# An antibody Fv against an AlpA family transcriptional regulator

The starting design was an antibody Fv modelled against an AlpA family transcriptional regulator. All structures and binding outcomes here were computed, and none was checked by experiment.

Target: MNDLMTLADIAIMNKCSERHARDVLVKLPGFPGEAPTSTPRNRLWLRSEVRAFIHRKPAQITHIRLKAA

Starting design: VH: QVQLQQSGPGLVKPSQTLSLTCGISGDSITTISYYWNWLRQSPSRGLEWLGRTLYVSEWFNDYAVSMKSRITINPDTSRNQFSLQLNSVTPEDTAVYYCARFETDPNGGGLDNFDVWGRGTLVTVSS VL: QSVLTQPPSASGTPGQRVTISCSGSSSNIGSSSVNWYQQVPGKPPKLLIYYNNKRASGVSDRFSGSKSGTSASLAISGLQSEDEADYYCEADDSSLSGDVFGGGTKLTVL

In silico complex, binder last:
């Protein structure tokens, strides 16, 4: 089922804190946009899109500290 | 080793602007997963979070609801520092002001805390 | 007025166990982890307990933390004179989009 994910669900999938998911992960370049049913009080993403972003490679992109140039 | 160095005047007249600066050594202000915060502490209010700035491809600021009409936090990447401006101060703004780094939990290690603090700056608002 | 509620003071004699409570709501303690900070007079706060019950590096095992529902507790066993300090709880608050602190508890060792 291609269901919807909350920030808490994304944090569990990415194995990070909800605060990290809220403030960093979902703001990273390439992170999918919110689902059409998303609202400010109940922010939602499509599970398939989030899964594709997080599992794109066994890379550091979701668990690393990045520095801007 | 990351260190925070605070600077700024310790005396401000009522209705003026309080301005403080926090310099960062040992890390970059643009390191993802770090928030750069201002807090304050007074006998009447205890420890109070004022606001933060963080960089994730662009700058994001969050301010305490009680402060957001008067507060500005400005990052300066070229100097690796961030500032606090608090407008229209009154004697109730007298406090020890702290800058602090907050580390988010990117790896499920149980972080999410204020891990590095400046030494504090007493700011007295008095005529 | 602090968002998280702590008793303003606590006391004990050397060797005793003291607990300090921290009460919040579903938007903060109920949905995020709780940290505790110790502050000795004249110094900045120092991280004591994070993620509800984990001790920071160098913190004695006499300190322990717990969380249940919308409340948290810091316990200090084998109380010593150097434990005399102010103690603050802290959590993220989703409704305020920021960090909230307790009002602090001044611990006196009698």
């Amino acid at each position: 089922m291609n269901d919807l994910m909350t920030l808490a669900d994304i944090a569990i999938m990415n194995k990070c804190s909800e605060r990290h998911a809220r403030d960093v992960l979902v703001k990273l370049p390439g992170f999918p946009g919110e689902a059409p049913t998303s609202t400010p009080r109940n922010r939602l993403w499509l599970r398939s899109e989030v899964r594709a972003f997080i599992h794109r490679k066994p890379a550091q992109i979701t668990h690393i500290r990045l520095k801007a140039a | 080793q990351v260190q925070l160095q605070q600077s700024g005047p310790g005396l401000v007249k009522p209705s003026q602007t309080l301005s403080l600066t926090c310099g960062i050594s040992g890390d970059s202000i643009t390191t993802i997963s770090y928030y750069w915060n201002w807090l304050r502490q007074s006998p009447s209010r205890g420890l109070e979070w004022l606001g933060r700035t963080l960089y994730v491809s662009e700058w994001f600021n969050d301010y305490a609801v009680s402060m957001k009409s008067r507060i500005t936090i400005n990052p300066d990447t070229s100097r690796n520092q961030f500032s606090l401006q608090l407008n229209s101060v009154t004697p109730e703004d007298t406090a020890v002001y702290y800058c602090a780094r907050f580390e988010t939990d990117p790896n499920g290690g149980g972080l999410d805390n204020f891990d590095v603090w400046g030494r504090g700056t007493l700011v007295t608002v008095s005529s | 007025q602090s968002v998280l509620t702590q008793p303003p003071s606590a006391s004990g004699t050397p060797g005793q166990r003291v607990t300090i409570s921290c009460s919040g709501s579903s938007s903060n303690i109920g949905s995020s982890s709780v940290n505790w900070y110790q502050q000795v007079p004249g110094k900045p706060p120092k991280l004591l307990i994070y993620y509800n019950n984990k001790r920071a590096s160098g913190v004695s095992d006499r300190f322990s933390g717990s969380k249940s529902g919308t409340s948290a507790s810091l316990a200090i066993s084998g109380l010593q004179s150097e434990d005399e300090a102010d103690y603050y709880c802290e959590a993220d608050d989703s409704s305020l989009s920021g960090d909230v602190f307790g009002g602090g508890t001044k611990l006196t060792v009698l």

H: and L: mark heavy- and light-chain residues, numbered sequentially along each chain; target residues carry no prefix.

The Fv sat on a helix running through R19, H20, R22, D23, V24 and K27. CDR-L3 faced R19 with three acids, L:E90, L:D92 and L:D99. CDR-H3 lay against H20 and made backbone hydrogen bonds to K15 and S17 in the preceding loop. CDR-H2 covered D23, V24 and K27 through P29, while CDR-H1 reached R19, D23 and the distant R65.

## The heavy chain along the helix

The first candidate was H:T30N + H:Y35G. H:T30 had no steady contact, while H:Y35 packed against R19 and D23 and hydrogen-bonded to D23. The modelled interaction stayed about level, and the starting design remained the incumbent. The variant could not be placed reliably, so it was unclear how it coped without the ring.

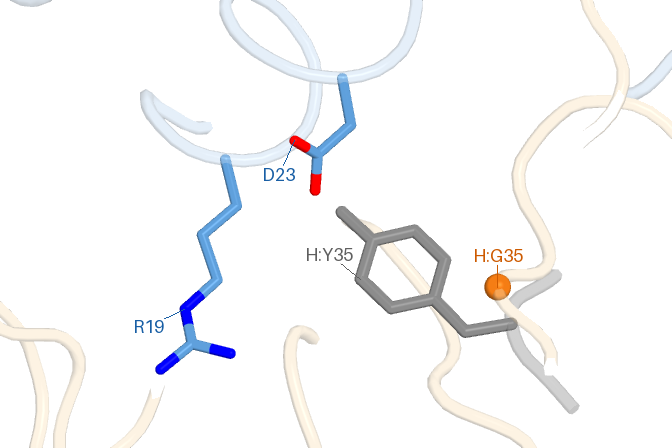
H:Y35G beside R19 and D23, with the old side chain in gray, the new in orange and target residues in blue. The close-ups each come from a single predicted structure, whose polar contacts are dashed; the text counts only contacts that most of the models share.

H:F60Y + H:F102I changed two rings, which rested on K27 and R19 respectively. This strengthened the modelled interaction, and both swaps were kept. H:Y60 still lay against K27, H:I102 only grazed R19, and H:D105 lost its contacts with S17. Tyrosine's hydroxyl may suit a lysine neighbour, but no new bond explained the gain.

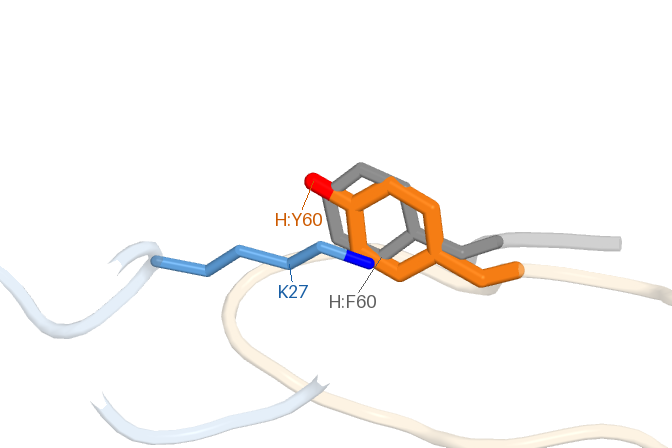
H:F60Y with K27.

## CDR-H3 and CDR-L3 around R19

In H:P106L + L:D99Y, the proline had been touching C16 and the aspartate formed a salt bridge with R19. The modelled interaction became much weaker, and no dependable pose emerged. Losing a charge partner for R19 was a plausible cause, as was crowding by leucine.

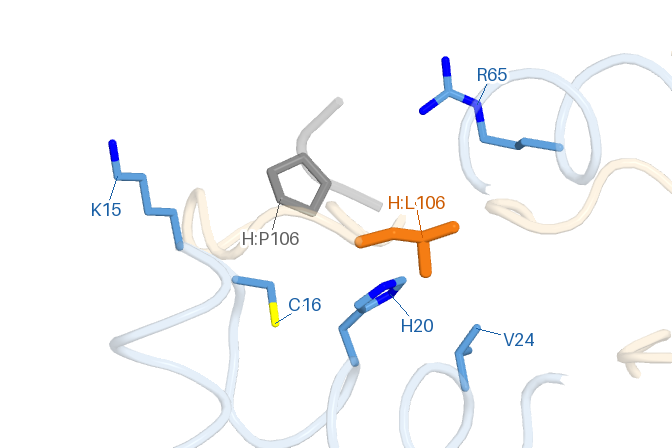
H:P106L overlaid on the earlier pose, near K15, C16, H20, V24 and R65.

H:Y60F + H:D112T restored the original ring at K27 and replaced an acid that hydrogen-bonded to S17 and packed against R19. A large drop in the modelled interaction followed, with the placement left uncertain. Since phenylalanine had served in the starting design, suspicion fell more on the lost carboxylate.

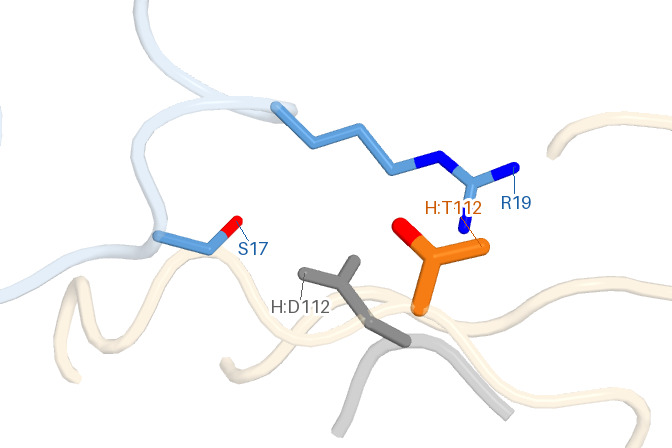
H:D112T overlaid on the earlier pose, with S17 and R19.

L:S94F + L:D99T altered a serine that brushed R22 and, again, the acid paired with R19. The modelled interaction weakened. There was no trustworthy pose to inspect, but threonine, like tyrosine, could not have supplied the negative charge.

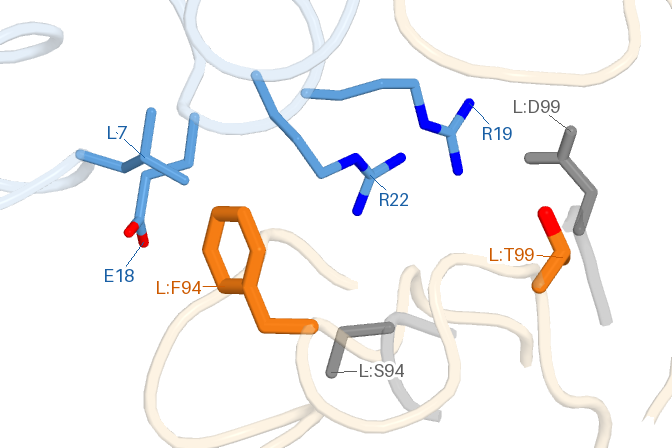
L:S94F + L:D99T near L7, E18, R19 and R22.

## CDR-H2 from D23 to K27

H:V56 nestled against V24 and K27, and H:G108 made only glancing contact with R65. Swapping them as H:V56Q + H:G108W left the modelled interaction far weaker. The binding geometry was unresolved; glutamine may have fitted the nonpolar patch poorly, or tryptophan may have disrupted a turn that needed glycine.

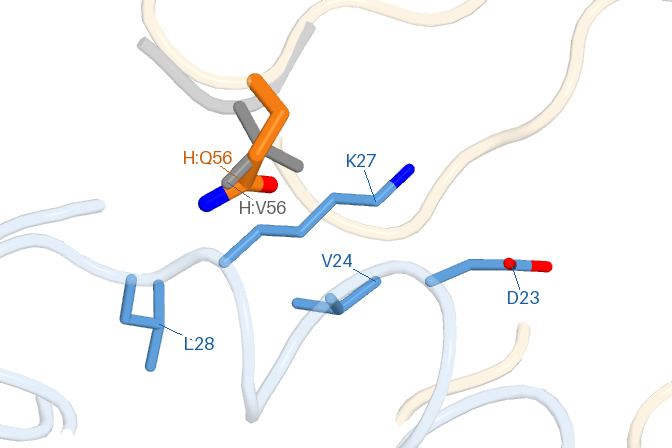
H:V56Q among D23, V24, K27 and L28.

H:V56D + H:D105Q revisited that valine and neutralized an aspartate that then touched H20 and formed a salt bridge with R65. Here too the modelled interaction weakened sharply, without a settled pose. Although K27 was nearby, a carboxylate against V24 would probably be costly to bury, and the R65 charge pairing was also forfeited.

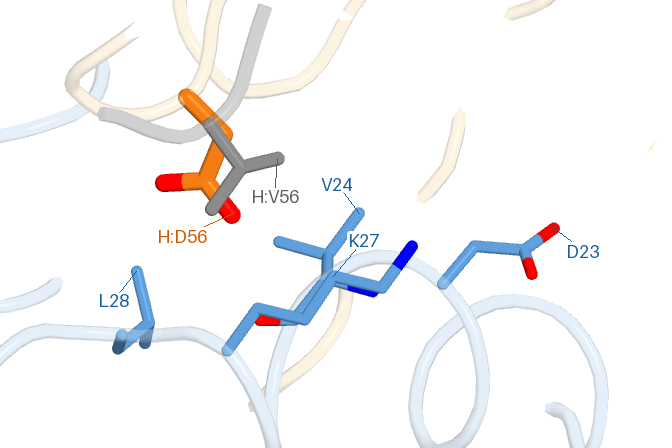
H:V56D overlaid on the earlier pose, with D23, V24, K27 and L28.

H:R52S + H:L54W changed two partners of D23. The leucine packed against it, and the arginine formed a salt bridge to it while lying close to the like charges of R19 and R22. The result was a weaker modelled interaction. H:S52 made no steady contact, and H:W54 packed on D23 and hydrogen-bonded to its backbone, but the pose shifted and L:D92 lost its salt bridge to R22. Any relief from repulsion apparently failed to cover those losses.

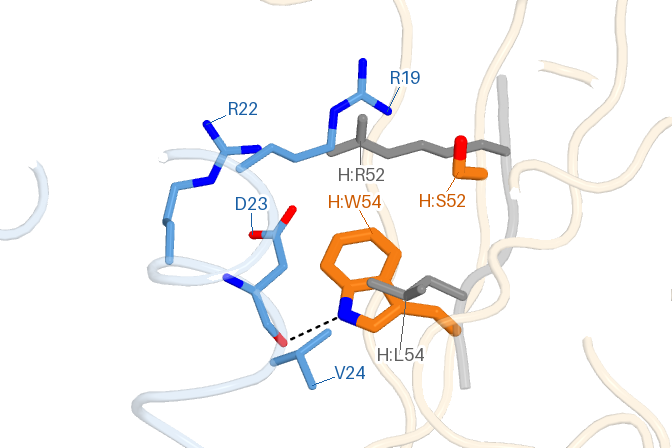
H:R52S + H:L54W with R19, R22, D23 and V24.

## CDR-H3 at H20

H:T104S + H:P106S replaced residues lying against H20 and C16 respectively. The modelled interaction grew stronger, making this candidate the incumbent. Both serines touched H20, and H:S104 hydrogen-bonded to it. H:D105 regained its backbone bond to S17, H:V56 and H:S57 recovered contact with L28 and P29, and H:I32 lost contact with I64. Small polar residues may have let the loop settle more comfortably, though neither swap was tested alone.

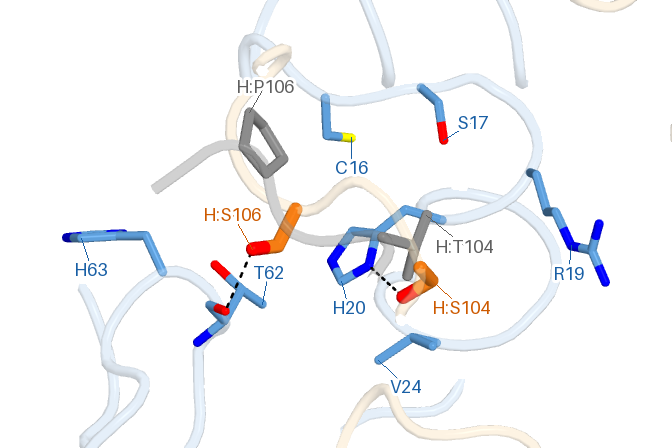
H:T104S + H:P106S near C16, S17, R19, H20 and V24.

H:S28T + H:L111I involved two positions without steady target contact. The modelled interaction came out weaker. Neither new residue engaged the target, so contacts offered no explanation; branching close to the backbone might have altered loop shape.

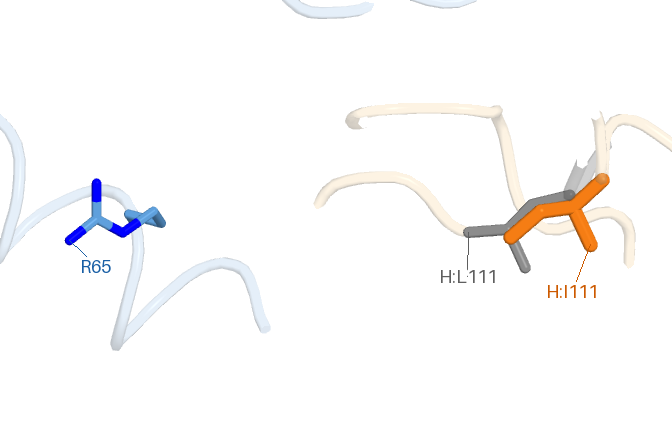
H:L111I with R65.

## CDR-H1 and its neighbours

H:Y35W + H:R52P replaced the tyrosine, now packing on and hydrogen-bonding to both R19 and D23, and the arginine paired with D23. The modelled interaction lost a great deal of strength, and the Fv had no clear placement. As with serine at H:52, the salt bridge was no longer possible; proline could also have distorted the strand, and tryptophan added bulk.

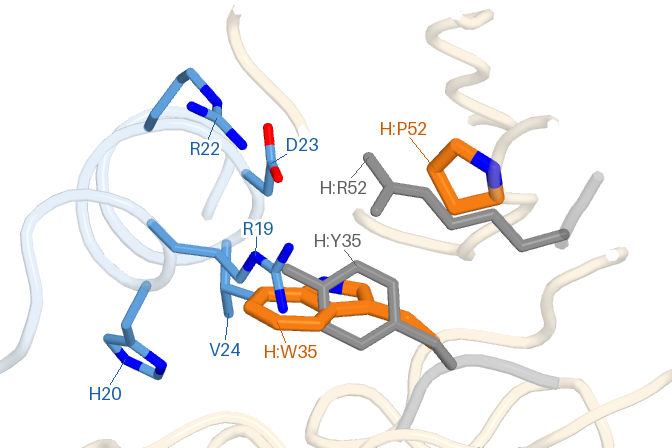
H:Y35W + H:R52P near R19, H20, R22, D23 and V24.

In H:Y34I + H:G109V, the tyrosine had hydrogen-bonded to R65 and the glycine had no steady partner. A stronger modelled interaction resulted, and both swaps were carried forward. Neither new side chain kept steady contact with the target. The benefit may have come from loop support, but the contacts showed only that this R65 bond could be spared.

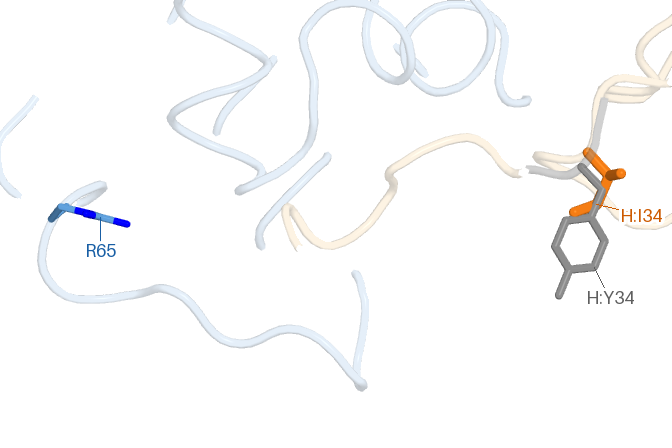
H:Y34I with R65.

H:Y35M + H:S104T changed the tyrosine spanning R19 and D23 and the serine bonded to H20. The modelled interaction was essentially unchanged, so the incumbent stood. Methionine preserved the packing without the hydrogen bonds, while threonine kept the H20 bond and also touched R19. H:D112 and L:E90 gained salt bridges to R19, perhaps compensating, although H:D62 came near the like-charged D23.

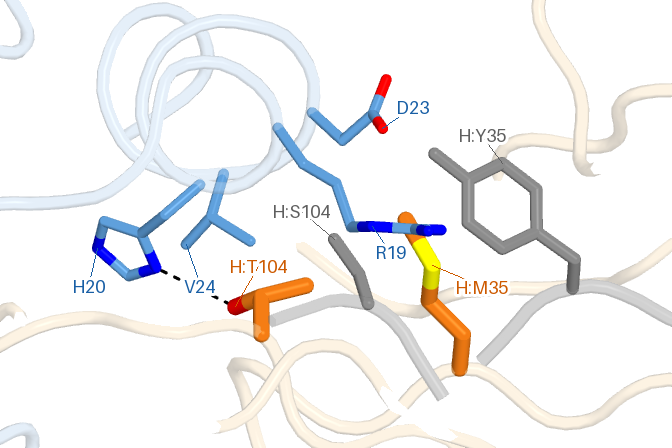
H:Y35M + H:S104T with R19, H20, D23 and V24.

## The basic face and the V24 patch

H:Y60K + L:D92R swapped the ring on K27 and an acid that packed against R19 and formed a salt bridge with R22. The modelled interaction was greatly weakened, and no reliable pose was found. Each swap put a positive charge opposite positive target residues, making repulsion the likely reason.

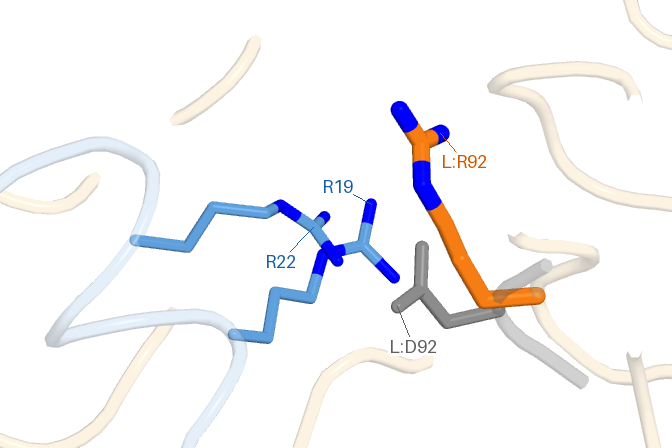
L:D92R overlaid on the earlier pose, with R19 and R22.

H:V56L + H:S106H enlarged the valine against V24, K27 and L28 and the serine against H20. The modelled interaction fell steeply. With the pose uncertain, crowding was only an inference, but it fitted the earlier results with glutamine at H:56 and leucine at H:106. Keeping H:56 nonpolar was not sufficient in this pair.

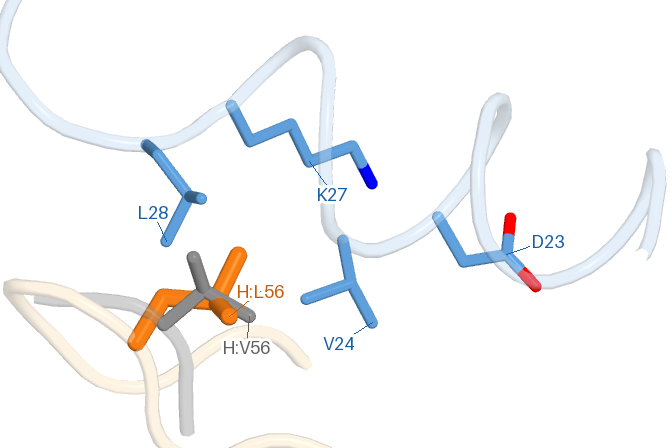
H:V56L overlaid on the earlier pose, with D23, V24, K27 and L28.

H:I32V + L:D99Y trimmed an isoleucine that skimmed V24 and L28 and once more removed the acid paired with R19. This gave a far weaker modelled interaction and no secure placement. Every replacement of L:D99 had now accompanied a loss, each with a different companion swap, which pointed toward its salt bridge.

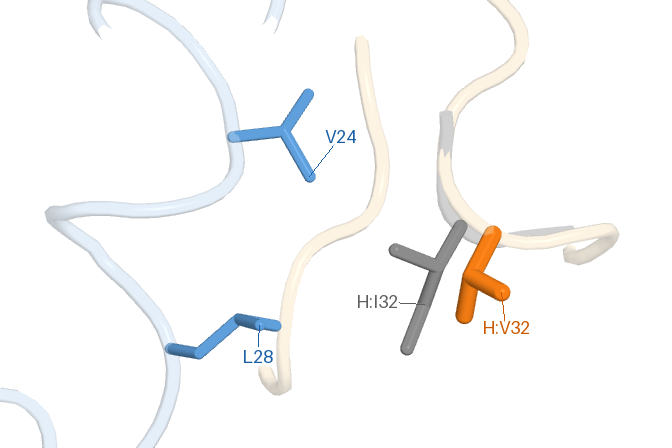
H:I32V overlaid on the earlier pose, with V24 and L28.

## Contacts at S17 and D23

H:L54F + H:D105E changed the leucine on D23 and the aspartate that lay against S17 and shared a backbone hydrogen bond with it. The modelled interaction ended up much weaker. H:F54 still touched D23, and H:E105 kept the backbone bond and added further hydrogen bonds to S17. H:Y35 lost its bond to R19, and H:D112 traded packing on R19 for a salt bridge. These changes hardly explained so large a loss, though larger residues had fared poorly at both positions before.

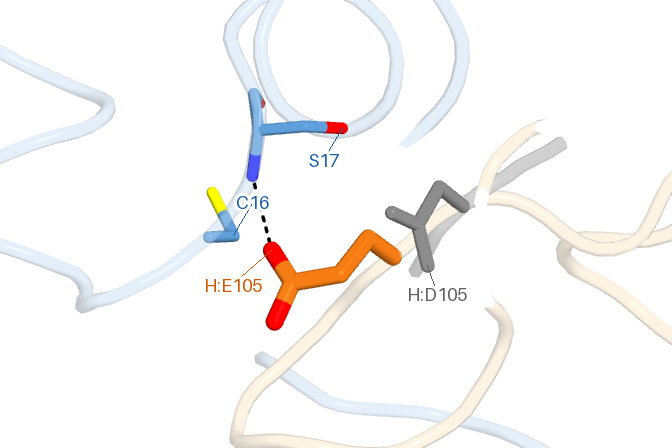
H:D105E with C16 and S17.

H:Y35K + H:D112L replaced the tyrosine bonded to R19 and D23 and the acid touching S17 and R19. The modelled interaction was far weaker than the incumbent's, and the pose was indeterminate. Lysine might have paired with D23, but it also brought positive charge toward R19 just as a neighbouring acid was removed.

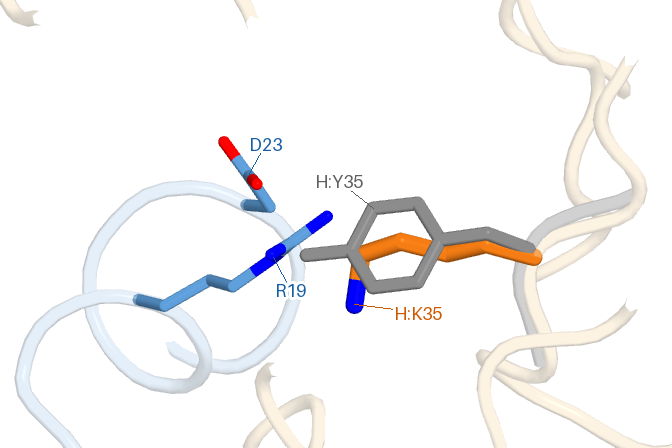
H:Y35K overlaid on the earlier pose, with R19 and D23.

## What the target wanted

The best design carried H:Y34I + H:F60Y + H:F102I + H:T104S + H:P106S + H:G109V. Its modelled interaction was far stronger than the starting design's, and its interface was predicted with moderate confidence.

Final design: VH: QVQLQQSGPGLVKPSQTLSLTCGISGDSITTISIYWNWLRQSPSRGLEWLGRTLYVSEWYNDYAVSMKSRITINPDTSRNQFSLQLNSVTPEDTAVYYCARIESDSNGVGLDNFDVWGRGTLVTVSS VL: QSVLTQPPSASGTPGQRVTISCSGSSSNIGSSSVNWYQQVPGKPPKLLIYYNNKRASGVSDRFSGSKSGTSASLAISGLQSEDEADYYCEADDSSLSGDVFGGGTKLTVL

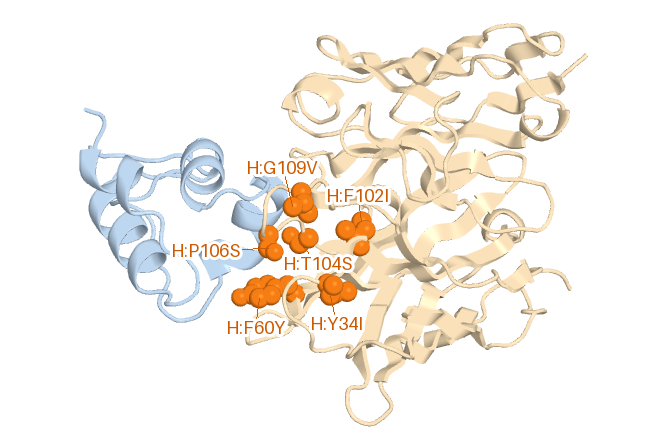
The final complex, with the target in pale blue, the binder in pale orange and side chains that differ from the start as orange spheres.

Because swaps came in pairs, preferences at single positions remained inferences. The predictions favored acids around R19 and R22: L:D99 most consistently, along with L:D92 and H:D112, which also bonded to S17. At D23 they favored H:R52 as the charge partner and H:L54 for packing. H:Y35 spanned R19 and D23, though methionine was tolerated in one pairing, and H:I102 also packed against R19.

At H20 the predictions favored small hydroxyl-bearing residues at H:104 and H:106, with H:D105 and H:G108 holding S17 and K15 through the backbone. Further along, they favored a compact valine at H:56 against V24, K27 and L28, and an aromatic ring at H:60 against K27.

The changes to avoid, on these predictions, were removing those acids, adding positive charge opposite R19, R22 or K27, putting a charge at H:56, and enlarging H:54, H:56, H:105 or H:106.